# Reshaping an antibody interface on a MarR family regulator

Our target is a MarR family transcriptional regulator from a Thermoprotei archaeon, possibly just one domain of it. The site spans helical surface and neighboring strands and loops, and is rich in charged and polar side chains.

The target sequence: MGCNIDEHAVITLLHSLAAISPSKARSIHELASYLKCKIEDIKGILNRLHEEGYVDKVDNKFFLATKGWLKVLMYYT

The starting antibody Fv: VH: EVQLVESGGGLVQPGGSLRLSCAASGFAFSSVFMSWVRQAPGKGLEWVATISLKGRHTYYLDSVKGRFTISRDSSKNTLYLQMNSLRAEDTAVYYCAPDDSAPLRYWGQGTLVTVSS VL: DIQMTQSPSSLSASVGDRVTITCKASQNIETDVAWYQQKPGKAPKTLIYLASKLLTGVPSRFSGSGSGTDFTLTISSLQPEDFATYFCLQYNSNLWTFGQGTKVEIK

Co-folded model of the target and the binder:
């Protein structure tokens, strides 16, 4: 089964998991499991979101930065 | 067809500076992290530094932090390592390598840095 | 820092032998382990990532396994070209750490 996800899906997942602080950060392994995707499928997306400032990272765990929260608001308004 | 060519190594006195370059081709340079790894003669591998896709984030081995600066120029497909305040223990072959799902997926042949009086 | 303790430091084996090299991480690193091969005077070559995934072009006699803290590289039938030093790497944290290396020598 293929994995067809984008930046929107990853940001939405982090929001739904309340991954909004370092203590709530989720590993790429957890995120891949929730999305039913291989790590290879989502690593590029996470790296771009991190570079653009939508997510922050504590070691190999990810959470939404403020810019990511604002992006979520724009999805639903 | 992937090529990584390190350059800029040489002999330098303690306290001196060098800038290493890594010319990359055969892969999407702007889509990967890039790393420097070093190996002292007869010793094991030691990770030195990593830089994110556009350089927003950098990570350093503690012993080089504040002395070394990793940077990249996507228009030239080139990775750099500025090494200041060099010490004898920095003597090594320095390799560059891209990181995607596989860290250090490809390796250059390295450039030798010798720090000696 | 996460330490990677690699064992053995060296081993001797015959062509055709099954060779096993281990790395132990000082804490849980999930499957964030890669394995590298280095021949004398050459740059390292990447074999395995995510503990068990072979890079394209790596012979199928190489395999990796493990999760958490204990990881293994296996060569199912040692060939003359496998004479090299092997390193593990953890990349679970922002600060990456190699094992000390295992030199594989042919009897």
């Amino acid at each position: 089964m293929g994995c067809n996800i984008d930046e929107h899906a990853v940001i939405t997942l982090l929001h739904s998991l309340a991954a909004i602080s370092p203590s709530k950060a989720r590993s790429i392994h957890e995120l891949a499991s929730y999305l039913k995707c291989k790590i290879e499928d989502i690593k590029g997306i996470l790296n771009r979101l991190h570079e653009e400032g939508y997510v922050d990272k504590v070691d190999n765990k990810f959470f939404l930065a403020t810019k990511g929260w604002l992006k979520v608001l724009m999805y639903y308004t | 067809e992937v090529q990584l060519v390190e350059s800029g190594g040489g002999l330098v006195q303690p306290g001196g500076s060098l800038r290493l370059s890594c010319a990359a081709s055969g892969f999407a340079f702007s889509s990967v992290f890039m790393s420097w790894v070093r190996q002292a003669p007869g010793k094991g591998l030691e990770w030195v530094a990593t830089i994110s896709l556009k350089g927003r984030h950098t990570y350093y081995l503690d012993s080089v932090k504040g002395r070394f600066t990793i940077s990249r120029d996507s228009s030239k497909n080139t990775l750099y390592l500025q090494m200041n305040s060099l010490r004898a223990e920095d003597t090594a072959v320095y390799y560059c390598a891209p990181d995607d799902s596989a860290p250090l997926r490809y390796w250059g042949q390295g450039t030798l840095v010798t720090v000696s009086s | 820092d996460i330490q990677m303790t690699q064992s053995p430091s060296s081993l001797s084996a015959s062509v055709g032998d099954r060779v096993t090299i281990t790395c132990k991480a000082s804490q849980n690193i999930e499957t964030d382990v890669a394995w590298y091969q280095q021949k004398p005077g050459k740059a390292p070559k990447t074999l395995i990532y995510l503990a068990s995934k072979l890079l394209t072009g790596v012979p199928s006699r190489f395999s990796g396994s493990g999760s958490g803290t204990d990881f293994t590289l296996t060569i199912s039938s040692l060939q003359p070209e496998d004479f090299a030093t092997y390193f593990c790497l953890q990349y679970n944290s922002n600060l990456w750490t190699f094992g000390q290396g295992t030199k594989v020598e042919i009897k």

Binder residues carry HC or LC, for heavy or light chain, and all others are the target's. Numbering runs sequentially along each chain. Each round alters the parent sequence, our best design so far. Every structure and binding verdict comes from modelling the interface, and none is measured.

## Round 1: HC 56 and LC 92

We begin with HC arginine 56 to isoleucine and LC asparagine 92 to leucine. The binder ends up with far worse predicted binding. In the parent, HC Arg56 lies against Glu51 and hydrogen-bonds to it through its backbone, while LC Asn92 bonds backbone to backbone with Asn60. The variant cannot be placed reliably, so we can only suspect that greasy side chains suit these polar surroundings poorly.

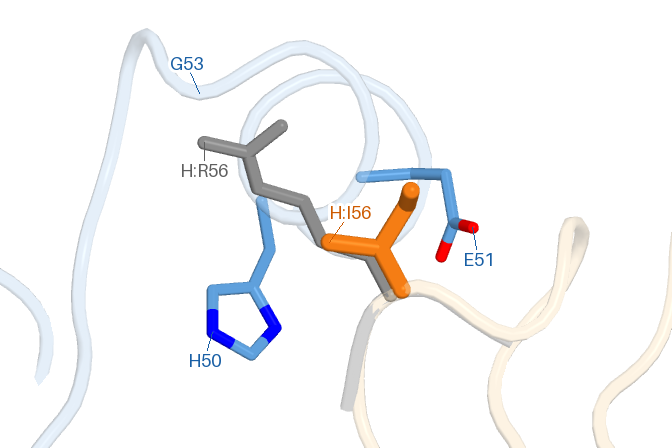
HC arginine 56 to isoleucine near His50, Glu51 and Gly53, with the old side chain gray, the new one orange and target residues blue. Here and below, any dashes link polar atoms that lie close in one sampled model; only those that persist from model to model count as bonds in the text.

## Round 2: HC 53, 54 and 101

The variant with HC leucine 53 to isoleucine, HC lysine 54 to leucine and HC serine 101 to glycine is compared with the parent. Its predicted binding is judged far worse. HC Leu53 normally rests on Asn47, Arg48 and Glu51, HC Lys54 on Glu51, and HC Ser101 on Glu40. No dependable arrangement emerges, but removing a positive charge beside Glu51 may contribute.

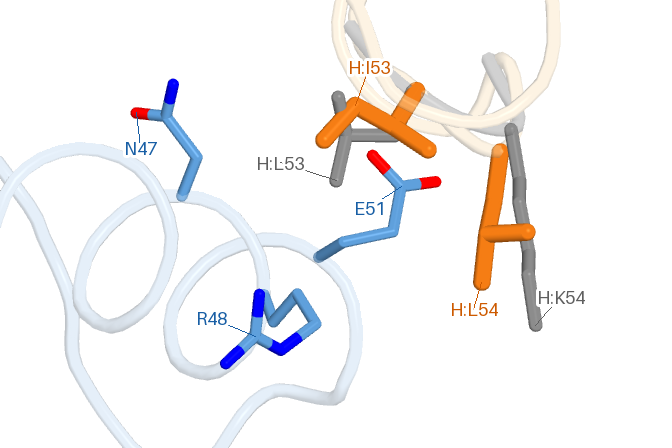
HC leucine 53 to isoleucine and lysine 54 to leucine, overlaid on the parent's pose near Asn47, Arg48 and Glu51.

## Round 3: HC 100 and LC 32

With HC aspartate 100 to glutamate and LC aspartate 32 to leucine, the variant probably binds far less strongly, the model predicts. The parent's HC Asp100 only grazes Lys43, whereas LC Asp32 hydrogen-bonds to His29 and Asn60. A leucine side chain cannot make those bonds, but without a trustworthy structure we cannot blame either replacement.

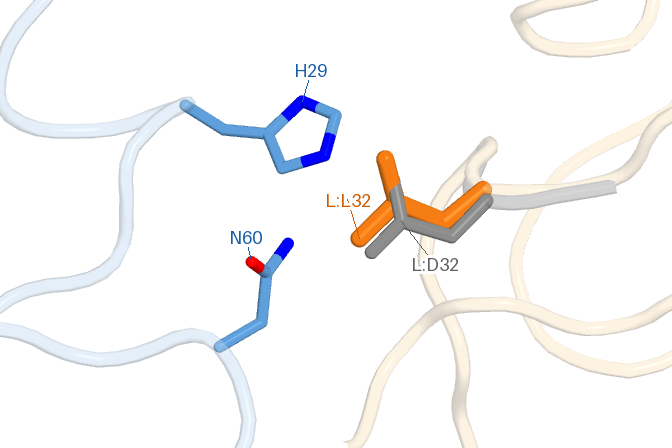
LC aspartate 32 to leucine, overlaid on the parent's pose beside His29 and Asn60.

## Round 4: HC 101, LC 93 and 94

As for HC serine 101 to threonine, LC serine 93 to alanine and LC asparagine 94 to aspartate, the binder ends up binding better in the prediction. LC Asp94 keeps the asparagine's contacts with Asp59, adds a hydrogen bond to its backbone, and forms a salt bridge with Lys57. That bridge plausibly outweighs the nearby negative charge of Asp59, though no replacement is tested alone.

HC Thr101 and LC Ala93 touch Glu40 and Asp59, respectively, more lightly than the serines do. Elsewhere, HC Asp100 gains a backbone hydrogen bond to Lys43, and LC Lys53 leaves Glu40. All three replacements enter the parent sequence.

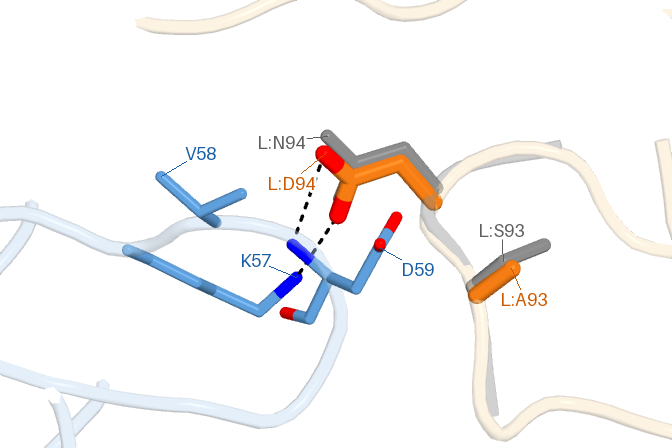
LC asparagine 94 to aspartate and serine 93 to alanine, with Lys57, Val58 and Asp59.

## Round 5: LC 32, 49 and 93

We weigh LC aspartate 32 to glutamate, LC tyrosine 49 to phenylalanine and LC alanine 93 to isoleucine against this new parent. Computed binding is far worse. Phenylalanine lacks the hydroxyl suited to LC Tyr49's hydrogen bond with Glu40, glutamate lengthens the reach toward His29, and isoleucine adds bulk beside Asp59. Any could matter, since the variant's placement is uncertain.

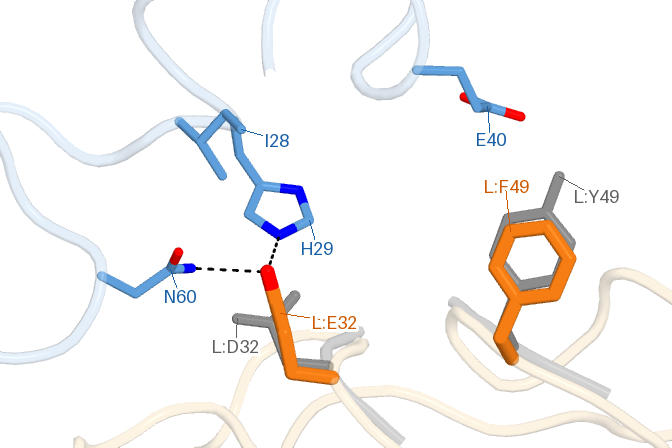
LC aspartate 32 to glutamate and tyrosine 49 to phenylalanine, with His29, Glu40 and Asn60.

## Round 6: HC 53 and LC 31

The variant carrying HC leucine 53 to arginine and LC threonine 31 to glutamine is expected to bind far less strongly. LC Thr31 merely brushes His29, while HC Leu53 covers Asn47, Arg48 and Glu51. Arginine would bring positive charge near Arg48, a possible liability, but there is no reliable model to check.

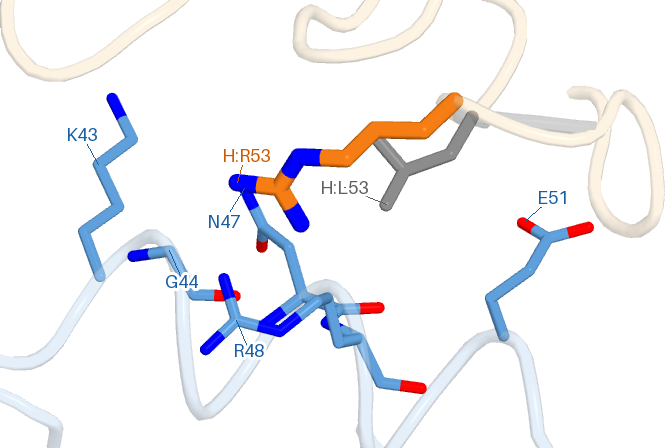
HC leucine 53 to arginine, overlaid on the parent's pose near Asn47, Arg48 and Glu51.

## Round 7: HC 52 and LC 31

With HC serine 52 to glycine and LC threonine 31 to asparagine, predicted binding ends up far worse. HC Ser52 hydrogen-bonds to Glu51; glycine has no hydroxyl to offer and may loosen the loop. The new contacts are unresolved, and the replacement beside His29 may share responsibility.

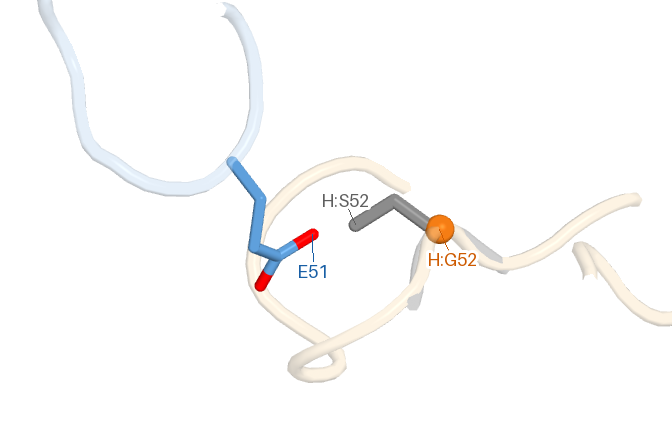
HC serine 52 to glycine, overlaid on the parent's pose beside Glu51.

## Round 8: HC 31, LC 32 and 91

Next we compare HC serine 31 to lysine, LC aspartate 32 to leucine and LC tyrosine 91 to aspartate with the parent. Modelled binding is judged worse. LC Leu32 trades hydrogen bonds with His29 and Asn60 for packing against both. The other two positions make no lasting target contact, before or after.

LC Glu30 and LC Thr31 pick up hydrogen bonds to His29, and LC Lys53 returns to Glu40, but LC Tyr49 loses its hold there. The exchange seems unfavorable overall.

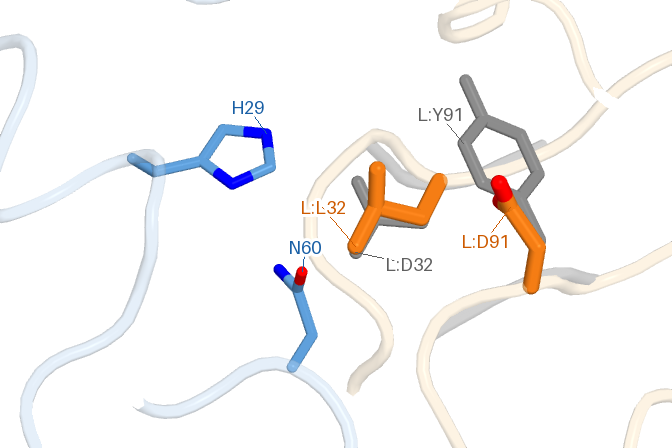
LC aspartate 32 to leucine and tyrosine 91 to aspartate, with His29 and Asn60.

## Round 9: HC 31 and LC 32

The variant with just HC serine 31 to lysine and LC aspartate 32 to leucine probably binds far less strongly than the parent, by prediction. The aspartate's bonds to His29 and Asn60 are given up, and no convincing complex forms. Comparison with round 8 suggests LC Asp91 softens the loss, for reasons the contacts don't reveal.

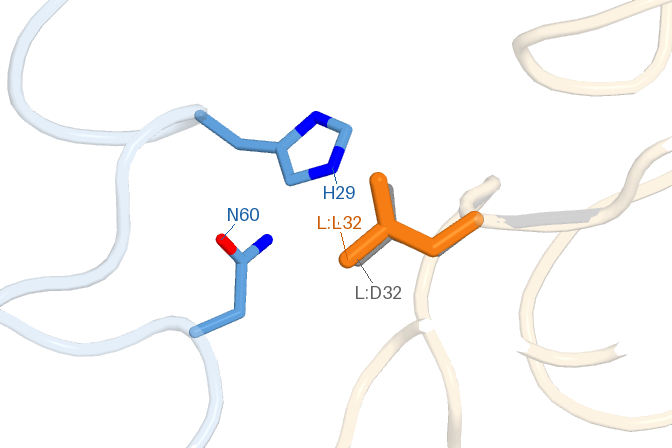
LC aspartate 32 to leucine, superimposed on the parent's pose at His29 and Asn60.

## Round 10: HC 55 and LC 92

As for HC glycine 55 to leucine and LC asparagine 92 to aspartate, the binder ends up with far worse computed binding. Both original residues bond through their backbones, to Glu51 and Asn60 respectively. Leucine may resist a turn that glycine permits, and aspartate may repel Asp59, but the variant's position is too uncertain to tell.

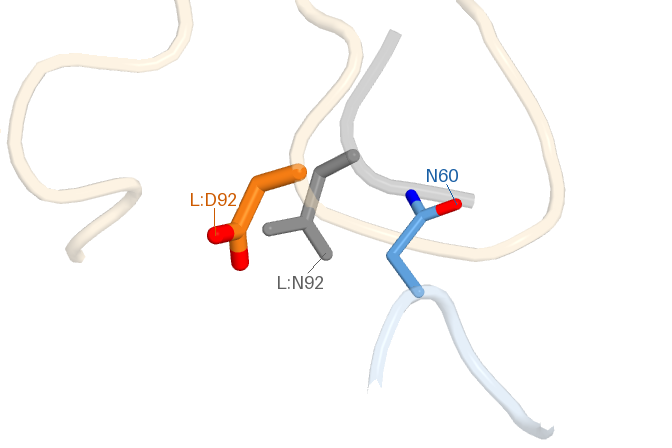
LC asparagine 92 to aspartate beside Asn60.

## Round 11: LC 32 and 91

Now LC aspartate 32 to leucine and LC tyrosine 91 to aspartate face the parent. Predicted binding is judged far worse. Again the aspartate that bonds to His29 and Asn60 is removed, and no dependable structure results. Only HC Lys31 separates this from round 8, so it appears helpful in that combination, despite making no steady contact.

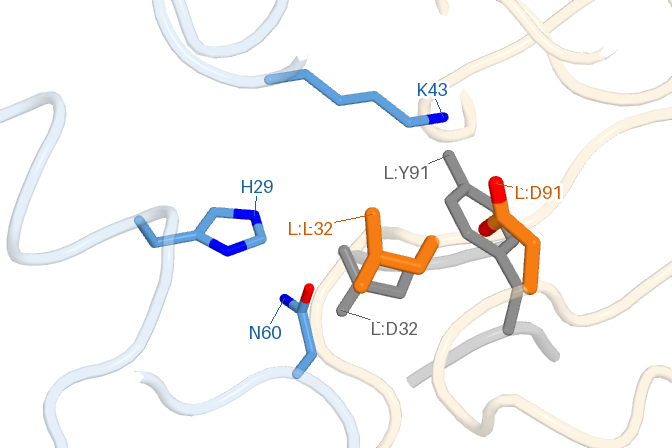
LC aspartate 32 to leucine and tyrosine 91 to aspartate, with His29, Lys43 and Asn60.

## Round 12: HC 53 and LC 30

The variant with HC leucine 53 to glycine and LC glutamate 30 to proline is predicted to bind far less strongly. HC Gly53 keeps the backbone bond to Glu51 but loses all the leucine's packing. LC Pro30 still touches His29 but drops the hydrogen bond to Ser27. HC His57 also loses a bond to His50, and LC Asp94 its packing on Asp59. Stripping the leucine's broad contact is a plausible cause.

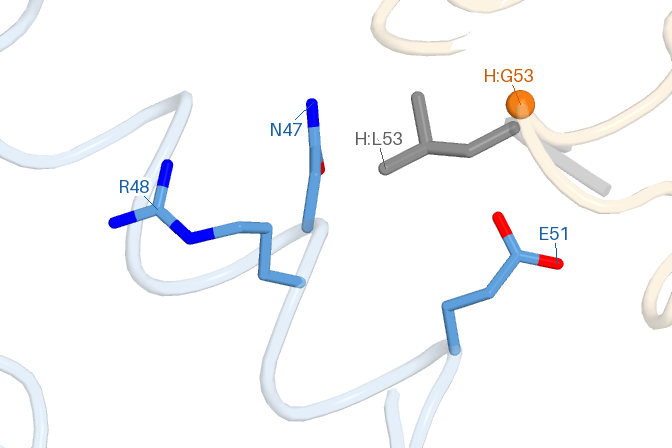
HC leucine 53 to glycine, with Asn47, Arg48 and Glu51.

## Round 13: HC 100 and LC 32

With HC aspartate 100 to proline and LC aspartate 32 to asparagine, the binder ends up binding far worse in the model. Proline has no backbone hydrogen to donate and may distort the loop that bonds to Lys43, while asparagine removes a charge beside His29. Lacking a credible structure, we cannot separate these effects.

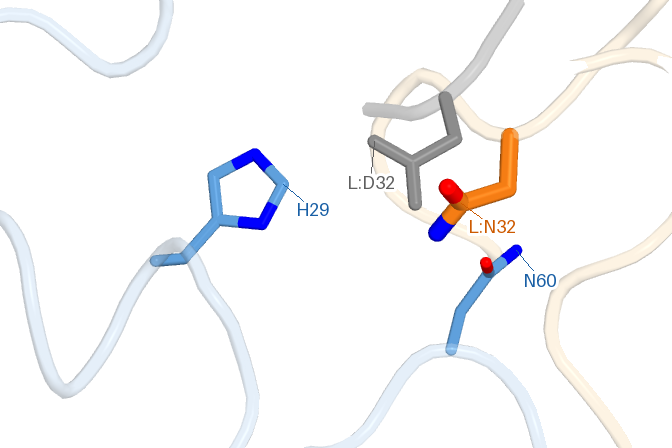
LC aspartate 32 to asparagine, with His29 and Asn60.

## Round 14: HC 31 and 33

We set HC serine 31 to lysine and HC phenylalanine 33 to glutamate against the parent. Predicted binding is judged better. HC Lys31 makes no steady contact, and HC Glu33 only skims Asn47, where the ring had packed. LC Asp32 and LC Asn92 even lose their bonds to Asn60. The contacts don't explain the gain, but both replacements join the parent sequence.

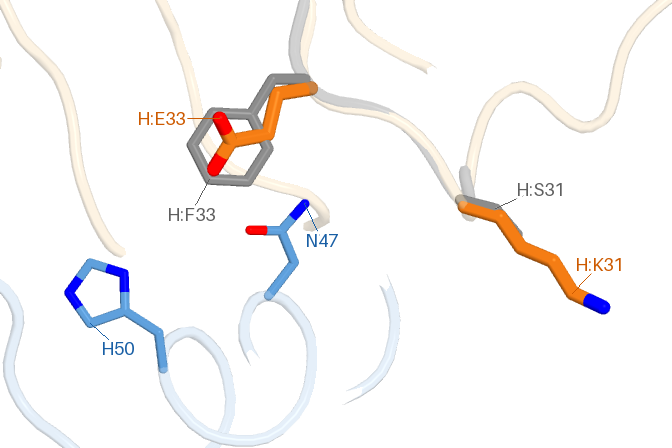
HC phenylalanine 33 to glutamate and serine 31 to lysine, with Asn47 and His50.

## Round 15: HC 56 and LC 30

The variant with HC arginine 56 to serine and LC glutamate 30 to isoleucine probably binds about as strongly, according to the model. HC Ser56 keeps the backbone bond to Glu51 and swaps packing for additional hydrogen bonds. LC Ile30 stays against His29 but loses the bond to Ser27. These changes may offset each other, or both may be minor. The parent stays.

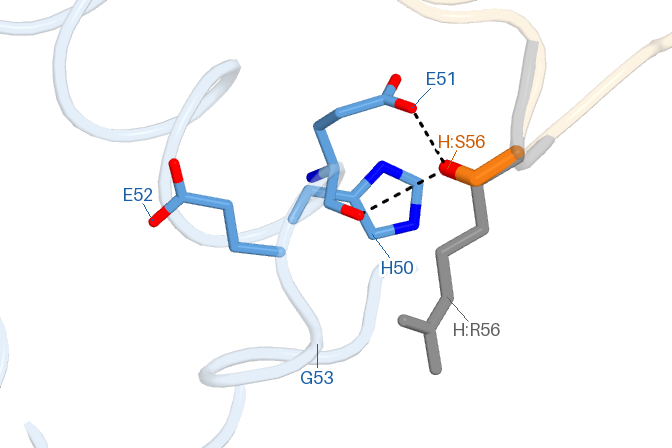
HC arginine 56 to serine, with His50, Glu51, Glu52 and Gly53.

## Round 16: HC 59 and LC 32

As for HC tyrosine 59 to tryptophan and LC aspartate 32 to leucine, the binder ends up with better predicted binding. The tyrosine only grazes His50 and Lys57, while the broader tryptophan ring packs against His50. LC Leu32 gives up the hydrogen bond to His29 and rests on His29 and Asn60. LC Glu30, leaving Ser27, now bonds to His29, as does LC Thr31, and LC Leu50 reaches Glu40.

Every earlier variant with this leucine fares worse than its parent, so its value seems to depend on context, perhaps HC Trp59 or HC Glu33. Both replacements are kept.

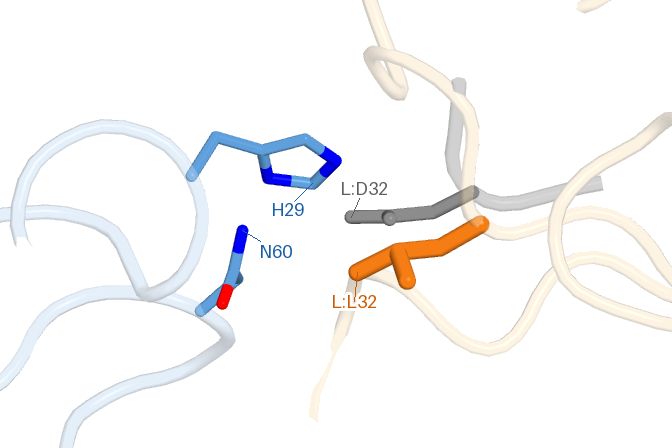
LC aspartate 32 to leucine against His29 and Asn60.

## What this target wants

Round 16 gives our best design, with a confidently modelled interface and far better predicted binding than the start.

Its sequence: VH: EVQLVESGGGLVQPGGSLRLSCAASGFAFSKVEMSWVRQAPGKGLEWVATISLKGRHTWYLDSVKGRFTISRDSSKNTLYLQMNSLRAEDTAVYYCAPDDTAPLRYWGQGTLVTVSS VL: DIQMTQSPSSLSASVGDRVTITCKASQNIETLVAWYQQKPGKAPKTLIYLASKLLTGVPSRFSGSGSGTDFTLTISSLQPEDFATYFCLQYNADLWTFGQGTKVEIK

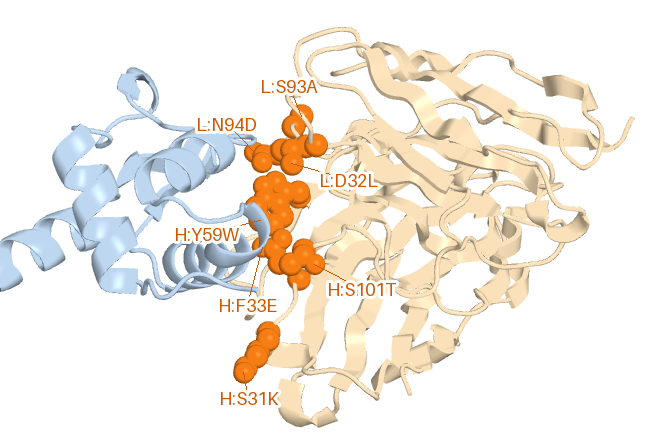
The final complex, target pale blue and binder pale orange, with side chains that differ from the start as orange spheres.

The predictions favor surrounding Glu51 with hydrogen bonds, from HC Ser52 and the backbones of HC Leu53, HC Lys54 and HC Arg56, where serine also seems tolerated. They favor leucine at HC 53 to cover Asn47 and Arg48, and rings against His50, supplied by HC His57 and HC Trp59.

On the light chain, they favor an acidic LC Asp94 facing Lys57, a basic LC Lys53 bridging to Glu40, and LC Asn92 bonding to Asn60 through its backbone. LC Tyr49, LC Leu50 and HC Thr101 pack around Glu40. His29 takes hydrogen bonds from LC Glu30 and LC Thr31, with LC Leu32 alongside. HC Lys31 and HC Glu33 accompany a gain without an evident contact to explain it.

The predictions discourage glycine at HC 52 or 53, other replacements tried at HC 53 to 55, HC 100 and LC 92, and assuming that LC Leu32 helps in any background. Since replacements always come in groups, these warnings apply most firmly to the combinations tried.